# Shaping a nanobody against a STAS domain protein

A helical surface that mixes basic side chains with nonpolar patches poses a chemical problem: a binder must cover the greasy parts without stranding the charges. The target here, a STAS domain-containing protein from Emticicia, offers such a surface. All structures and outcomes come from computational prediction, and real binding may differ.

Target sequence: MSYSVEKTEHYALIQLNESKFDKSITGEIEKQIVVLYREGLTNMIVDFSKVLEIDETGLSLLRKATRVCRTEQGLFIVCTKDDDILDLIDGEKIPEIVLLPTVDEGIDAVFMNDLENDFREENDDEFDLGEDNGFTEGKF

Starting nanobody: EVQLVESGGGLVQAGGSLRLSCAASGSTVSDSFMGWYRQAPGKQRVVVASIFSSGFIRYSNSVKGRFTISRDNAKNTVYLQMNSLKPEDTAVYYCWLLDSRGFEYWGQGTQVTVSS

Computed backbone of the complex, before any changes:
Amino acid sequence: MSYSVEKTEHYALIQLNESKFDKSITGEIEKQIVVLYREGLTNMIVDFSKVLEIDETGLSLLRKATRVCRTEQGLFIVCTKDDDILDLIDGEKIPEIVLLPTVDEGIDAVFMNDLENDFREENDDEFDLGEDNGFTEGKF
Amino acid sequence: EVQLVESGGGLVQAGGSLRLSCAASGSTVSDSFMGWYRQAPGKQRVVVASIFSSGFIRYSNSVKGRFTISRDNAKNTVYLQMNSLKPEDTAVYYCWLLDSRGFEYWGQGTQVTVSS
Repeated sequence: MSYSVEKTEHYALIQLNESKFDKSITGEIEKQIVVLYREGLTNMIVDFSKVLEIDETGLSLLRKATRVCRTEQGLFIVCTKDDDILDLIDGEKIPEIVLLPTVDEGIDAVFMNDLENDFREENDDEFDLGEDNGFTEGKF
Repeated sequence: EVQLVESGGGLVQAGGSLRLSCAASGSTVSDSFMGWYRQAPGKQRVVVASIFSSGFIRYSNSVKGRFTISRDNAKNTVYLQMNSLKPEDTAVYYCWLLDSRGFEYWGQGTQVTVSS
């Protein structure tokens, strides 16, 4: 399989099995991100450990996905140790993207982000933790 | 170069209606993920409704059934029809666009005030 998706209560893990993150796969990955977002899994971890090349289409998808997750105070996390990939992504200056070496660190970051969001909501006493955050299905 | 210009805000009685418009230039609305956010006094800016490039639409639970997002591709404009308005809908409403390259853009905001 060119990729796999694991869903948990707190995050989705997308594991990329191809060495290229380019237009050959990004359309399919975008569709999966929209599905996950629709399902309320707005913390997403993408395992880039096998990825050696990324093109403009790939970089654009990372930028879009980061903003989409942030609409719900979620994180979009790219996990890799590859310095060339990290340099390319850093050069794009994508606001609020999270780059971490491993999936385990990505999971820790999701937990900390969810904890921080819970504190913020507690301090907003006039907002009952309510029923009004439903979003429905679609594509970007 | 991308610019979003909101219009249609104002003062309205509870139960009334308003229609917000967001005219875009420098980007094509049909190729973009777009939406409306609002920010009430002392609150965080939150998403109200969004429309995906595919045309798929999402609403927050607080406005579902009362608000309708739509777009007119020929005018490059996105709308928010707000019906059955409540005082709790009082906020500055912002148009938001995420373009095909992943860059986001915001309008200046338009005030909606709903009196009881």

Numbering is sequential along each chain, without an antibody numbering scheme. Each mutant is compared with the template, the best design so far, and every replacement is in the binder.

Initially, binder Phe33 in CDR1 rests on target Val68. In CDR2, Phe52 meets target Val34, Tyr37 and Phe140. In CDR3, Trp96 lies against target Thr71, Leu98 against Lys64 and Arg67, and Phe103 against Arg63, while Glu104 forms a salt bridge with Arg67.

## CDR3 and the basic helix

The mutant combining F56L, I57L, L98Y and G102S ranks far lower. Of these binder positions, only Leu98 had substantial contacts, with Gly102 just grazing the target. No reliable complex is predicted, and the four replacements cannot be separated.

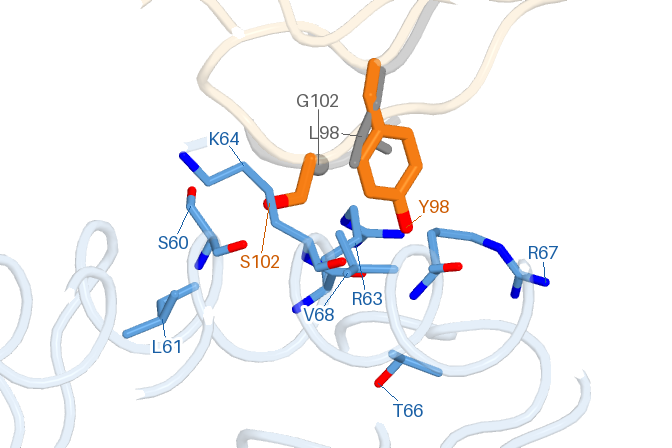
L98Y and G102S overlaid on the template's pose near target Arg63, Lys64 and Arg67, with old side chains gray, new ones orange and target residues blue. The close-ups each come from a single predicted structure, whose polar contacts are dashed; some don't hold up in repeat predictions, and the text doesn't count them.

G102Q alone is predicted to bind much worse. Glycine sat at the edge of target Ser60, Arg63 and Lys64, and the mutant finds no convincing placement. Glutamine may add bulk here without a charge to complement these basic neighbors.

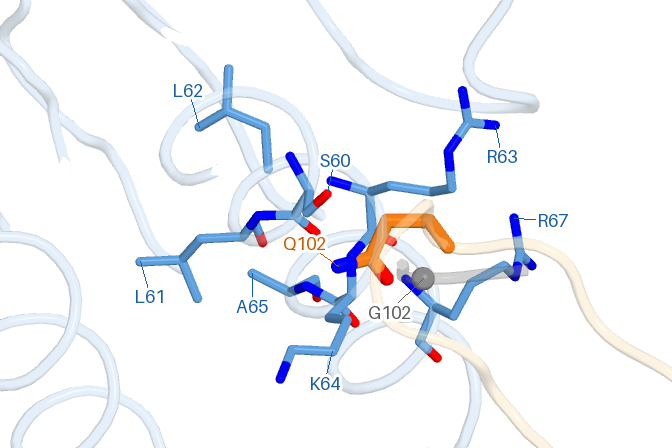
G102Q overlaid on the template's pose beside target Ser60, Arg63 and Lys64.

With Y59D and F103V, predicted affinity falls sharply and the binding mode becomes uncertain. Binder Tyr59 in CDR2 had no lasting contact, whereas Phe103 covered target Arg63. Losing that ring is a plausible cause, though the aspartate may contribute.

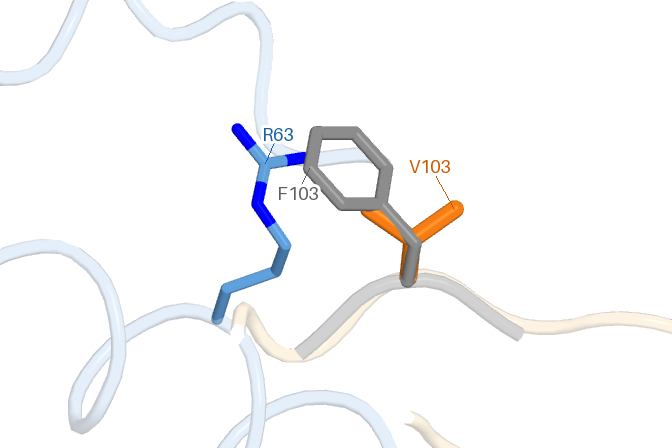
F103V overlaid on the template's pose beside target Arg63.

## CDR2 and the surface around target Tyr37

Together, F56Q, R58L, Y59M and L98E leave the ranking about level. The nanobody binds in another orientation. Previously unengaged, positions 56 and 59 now touch target Val34 and hydrogen-bond through the backbone to Tyr37, respectively. Leu58 extends the old arginine's Tyr37 contact to Val34 and Val68, and Glu98 trades leucine's packing for salt bridges with target Arg63 and Arg67. These contacts bring no net gain, so the template stays.

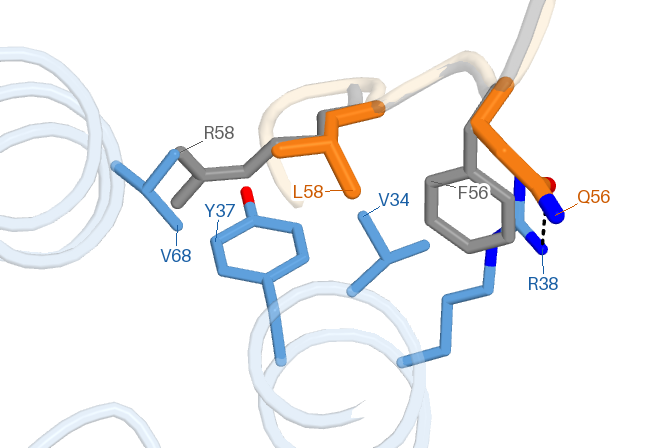
R58L and F56Q near target Val34, Tyr37 and Val68, with the old binder overlaid on the new pose.

F56W improves the modelled interface and becomes the template. The phenylalanine had no persistent partner, but tryptophan reaches target Tyr37, Arg38 and Phe135. Its broader ring apparently outweighs the loss of binder Arg58's contact with Tyr37.

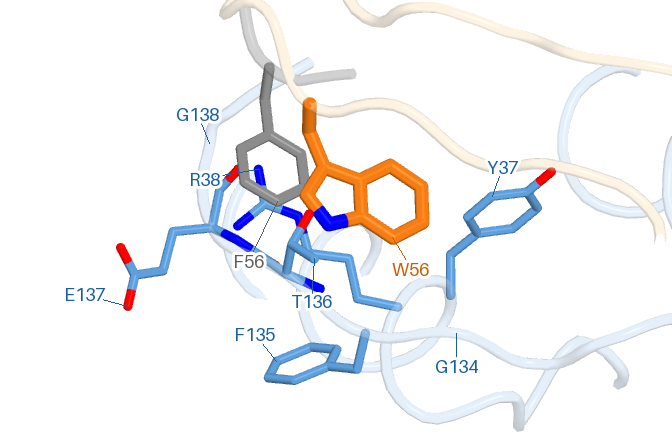
F56W beside target Tyr37, Arg38 and Phe135.

The pair S54D and F103Y ranks higher, and both are kept. Binder Ser54 only brushed target Lys139 and Phe140, whereas aspartate forms a salt bridge with Arg38. Tyr103 preserves the packing on target Arg63 and adds a hydrogen bond, although Trp56 leaves Tyr37. Both replacements suit an arginine partner, and either may drive the gain.

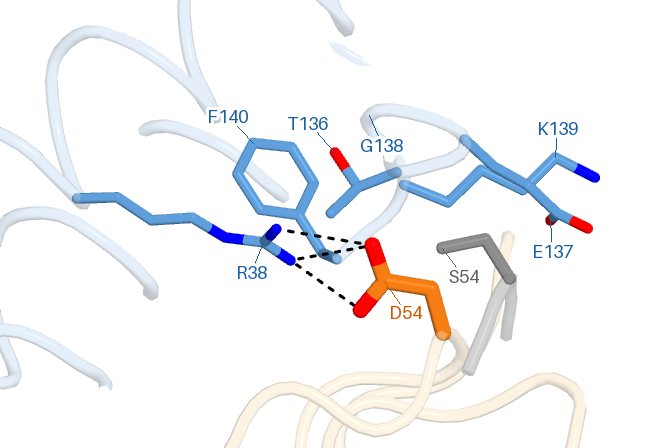
S54D near target Arg38, Lys139 and Phe140.

Combining F52P with G102S makes the modelled interface deteriorate severely, leaving no dependable pose. Binder Phe52 had covered target Val34, Tyr37, Arg38 and Phe140. Proline cannot span that surface and constrains the backbone, but the serine in CDR3 could also be responsible.

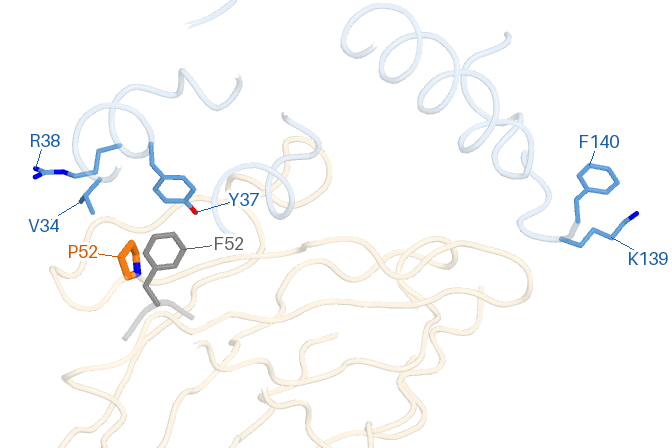
F52P beside target Val34, Tyr37 and Arg38.

W56L with G102D leaves predicted affinity essentially unchanged, and neither is retained. Leucine touches target Tyr37 and Arg38, where tryptophan touched Arg38, Gly130 and Asp132. Asp102 goes beyond glycine's faint contacts, hydrogen-bonding to target Ser60 and pairing with Lys64, while the binder shifts off Phe140. Position 102 can therefore hold a side chain, perhaps when its charge is complementary.

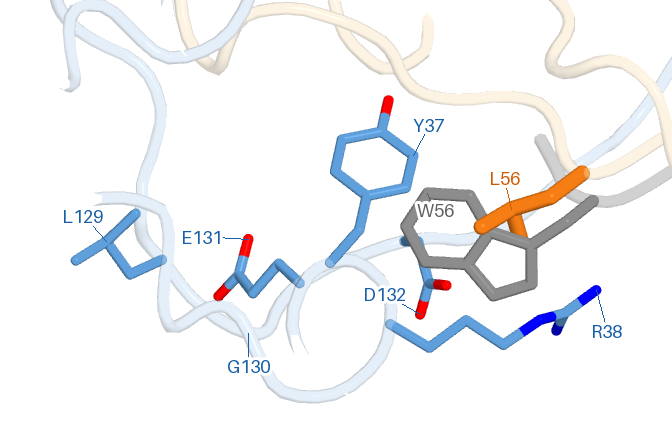
W56L near target Tyr37, Arg38 and Asp132.

## CDR1 and its neighbors

S32V is predicted to bind better and is carried forward. Neither serine nor valine contacts the target consistently. The pose adjusts, with binder Leu98 regaining target Lys64 while Phe52 and Ser53 release Phe140. The contacts do not explain the gain, which may reflect an effect on loop shape.

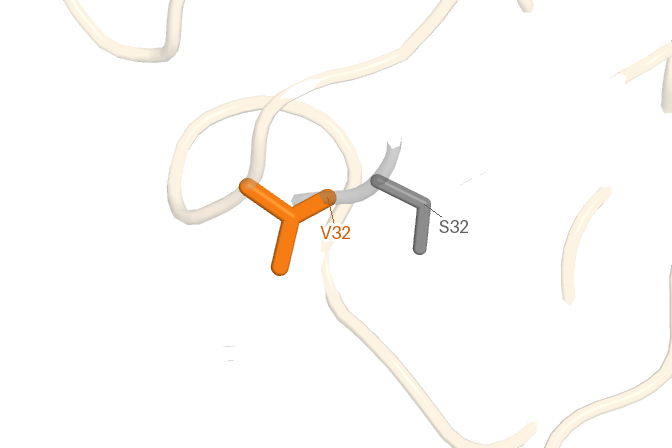
S32V, with no target residue close enough to draw.

F33Y lowers predicted affinity greatly. The ring still meets target Val68 and now reaches Lys64, but the binder moves. Trp56 and Arg58 pick up target Tyr37, while Phe52 loses Arg38 and Ser100 loses a backbone hydrogen bond to Lys64. The added hydroxyl probably fits poorly beside nonpolar Val68.

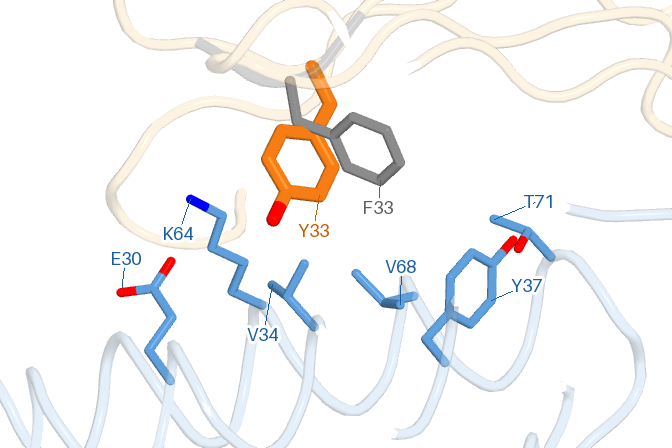
F33Y near target Lys64 and Val68.

## Contacts across both helices

A mutant carrying F52L, W56Y, S100G and Y103Q ranks much lower. Leu52 keeps only target Tyr37, giving up Val34 and Arg38, while Tyr56 preserves the Arg38 contact. Gly100 loses the hydrogen bond to target Lys64, and Gln103 scarcely reaches Arg63. Thinner coverage of both helices is the likely cause, despite new contacts between binder Arg58 and target Tyr37.

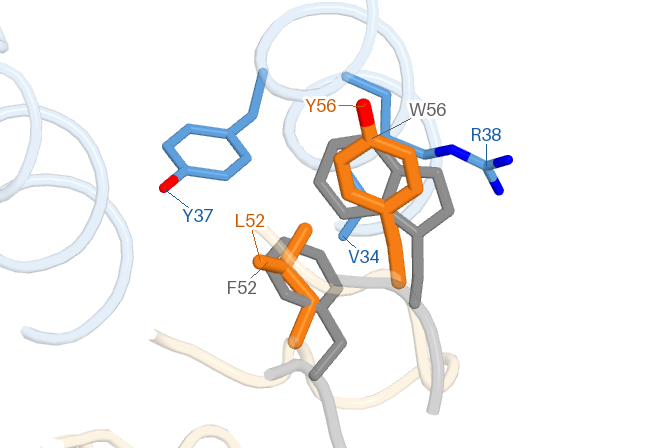
F52L and W56Y beside target Val34, Tyr37 and Arg38.

With E104L alone, the modelled interface deteriorates markedly. Leucine still lies against target Arg67 but cannot form glutamate's salt bridge, and the nanobody adopts a different pose. This suggests that the charge helps fix its orientation.

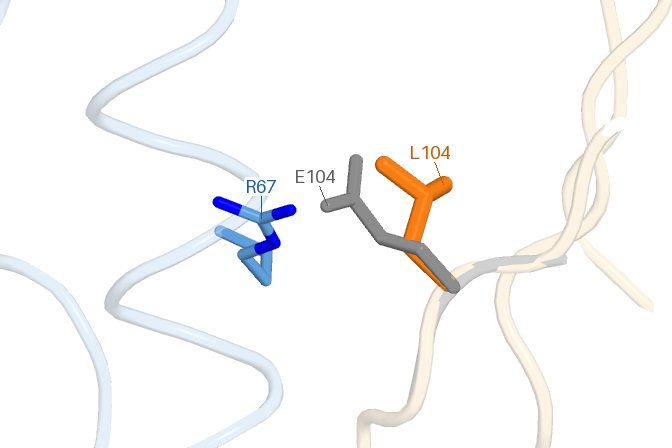
E104L beside target Arg67, with the old binder overlaid on the new pose.

The combination of F52L, D54S, I57A and E104A is predicted to bind far worse and yields no trustworthy complex. Binder Ile57 had no stable contact, but the other replacements shrink the side chain at 52 and remove the acids paired with target Arg38 and Arg67. Any of these losses could matter.

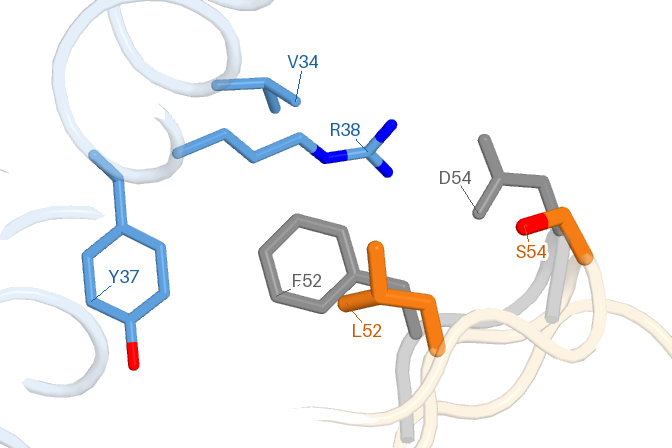
F52L and D54S overlaid on the template's pose near target Val34, Tyr37 and Arg38.

Predicted affinity drops steeply with F33S and G102S, and no clear pose emerges. Serine at 33 removes the nonpolar cover of target Val68, while serine at 102 adds a polar group near Arg63, Lys64 and Arg67. Every mutant containing G102S ranks far lower, but none isolates it.

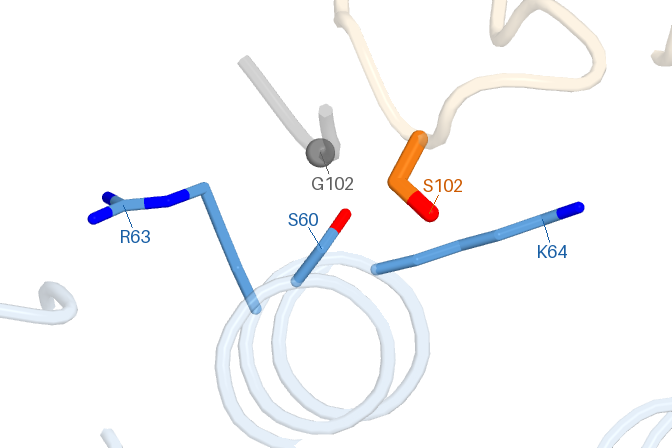
G102S near target Ser60, Arg63 and Lys64.

F52D, W56K, L98E and G102T together rank far lower, without a credible binding mode. Charges replace three hydrophobic side chains that packed on the target, and threonine adds a branch at 102. Lys56 would also sit near target Arg38, where repulsion is plausible.

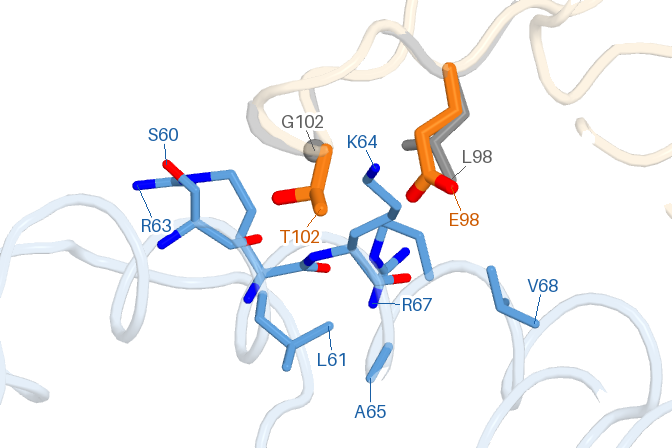
G102T and L98E overlaid on the template's pose near target Arg63, Lys64 and Arg67.

G102D paired with Y103F is predicted to bind much worse. Asp102 again hydrogen-bonds to target Ser60, but this time forms no salt bridge with Lys64. Phe103 keeps the packing on target Arg63 and loses the hydrogen bond. The binder shifts, bringing its own framework Tyr37 onto target Arg67 and Thr71 while Ser100 loses its bond to Lys64. The result is consistent with a useful hydroxyl at 103, without proving it.

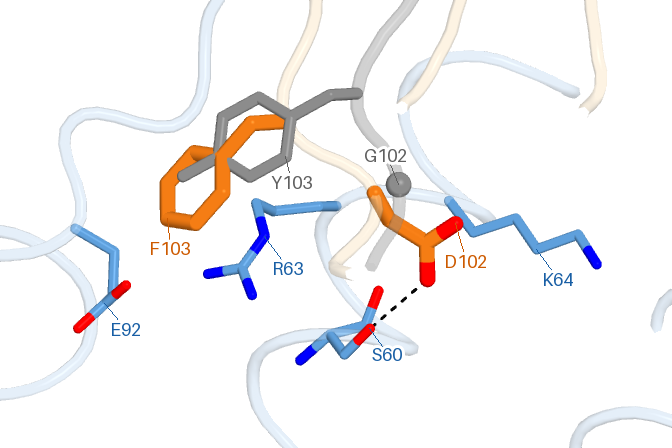
G102D and Y103F near target Ser60, Arg63 and Lys64.

With F33I, F52W, R58K and R101Y, the modelled interface improves, and all four enter the template. Trp52 keeps target Val34, Tyr37 and Arg38 and adds Val68, which the smaller Ile33 now only skims. Tyr101 makes a backbone hydrogen bond to target Arg63, which the old arginine hardly reached. Lys58 gives up a salt bridge with target Glu72, and Trp56 regains Tyr37. Tryptophan may be taking over Phe33's role, but no replacement is tested separately.

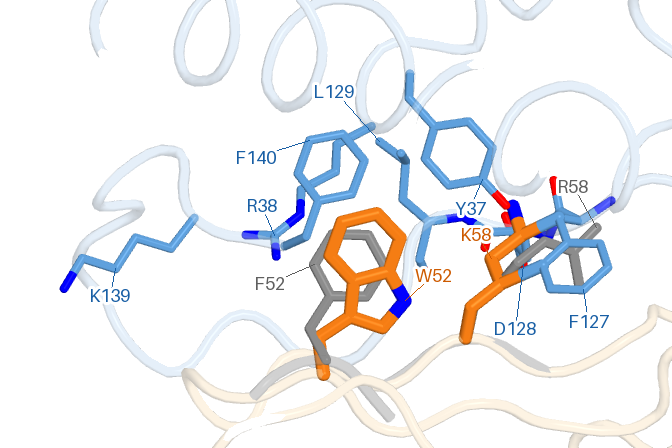
F52W and R58K near target Tyr37 and Arg38, with the old binder overlaid on the new pose.

I57H ranks about the same and is not kept. The pose moves somewhat, but neither side chain at this CDR2 position engages the target steadily, which may explain the indifference.

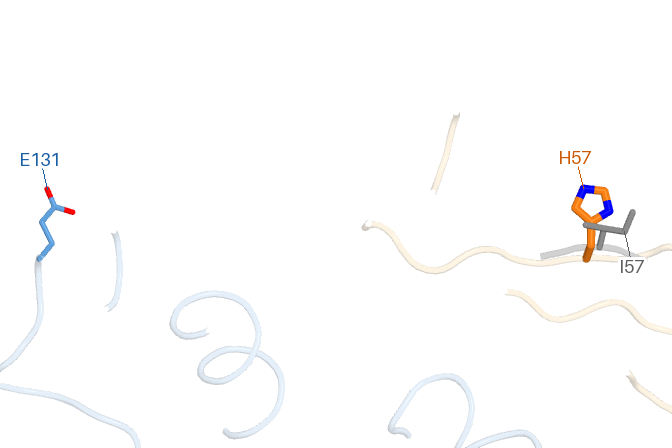
I57H near target Glu131.

## What the target asks of a binder

The best design carries S32V, F33I, F52W, S54D, F56W, R58K, R101Y and F103Y. It ranks far higher than the starting nanobody, and its interface is predicted with confidence.

Final sequence: EVQLVESGGGLVQAGGSLRLSCAASGSTVSDVIMGWYRQAPGKQRVVVASIWSDGWIKYSNSVKGRFTISRDNAKNTVYLQMNSLKPEDTAVYYCWLLDSYGYEYWGQGTQVTVSS

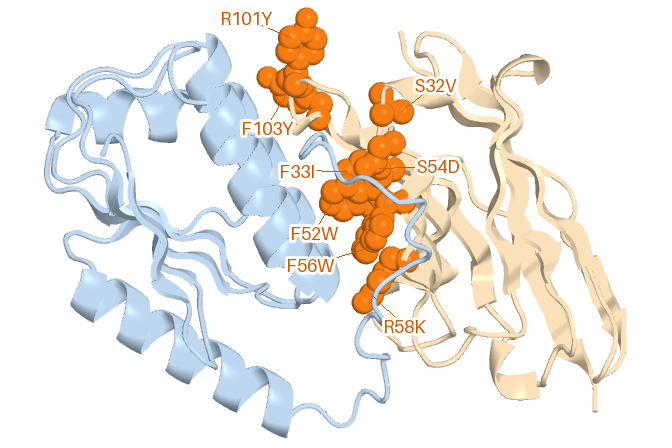
The final complex, with the target pale blue, the binder pale orange and side chains that differ from the start shown as orange spheres.

The predictions favor large aromatic side chains at binder positions 52 and 56, covering target Tyr37 and Arg38, with Trp52 also reaching Val34 and Val68. They favor acids at 54 and 104 to pair with target Arg38 and Arg67, and tyrosine at 103 for both packing and hydrogen bonding with Arg63. Binder Trp96 on target Thr71, Leu98 on Arg67, framework Val47 on Phe127 and backbone hydrogen bonds involving positions 100 and 101 complete the interface. Valine is preferred to serine at 32, despite making no steady contact.

The predictions disfavor a hydroxyl at 33, a neutral residue at 104, and smaller side chains at 52 or 103, though the last were tested only in combinations. Glycine remains the safest choice at 102, where neutral polar replacements appear only in much lower-ranking mutants and aspartate gives no demonstrated gain.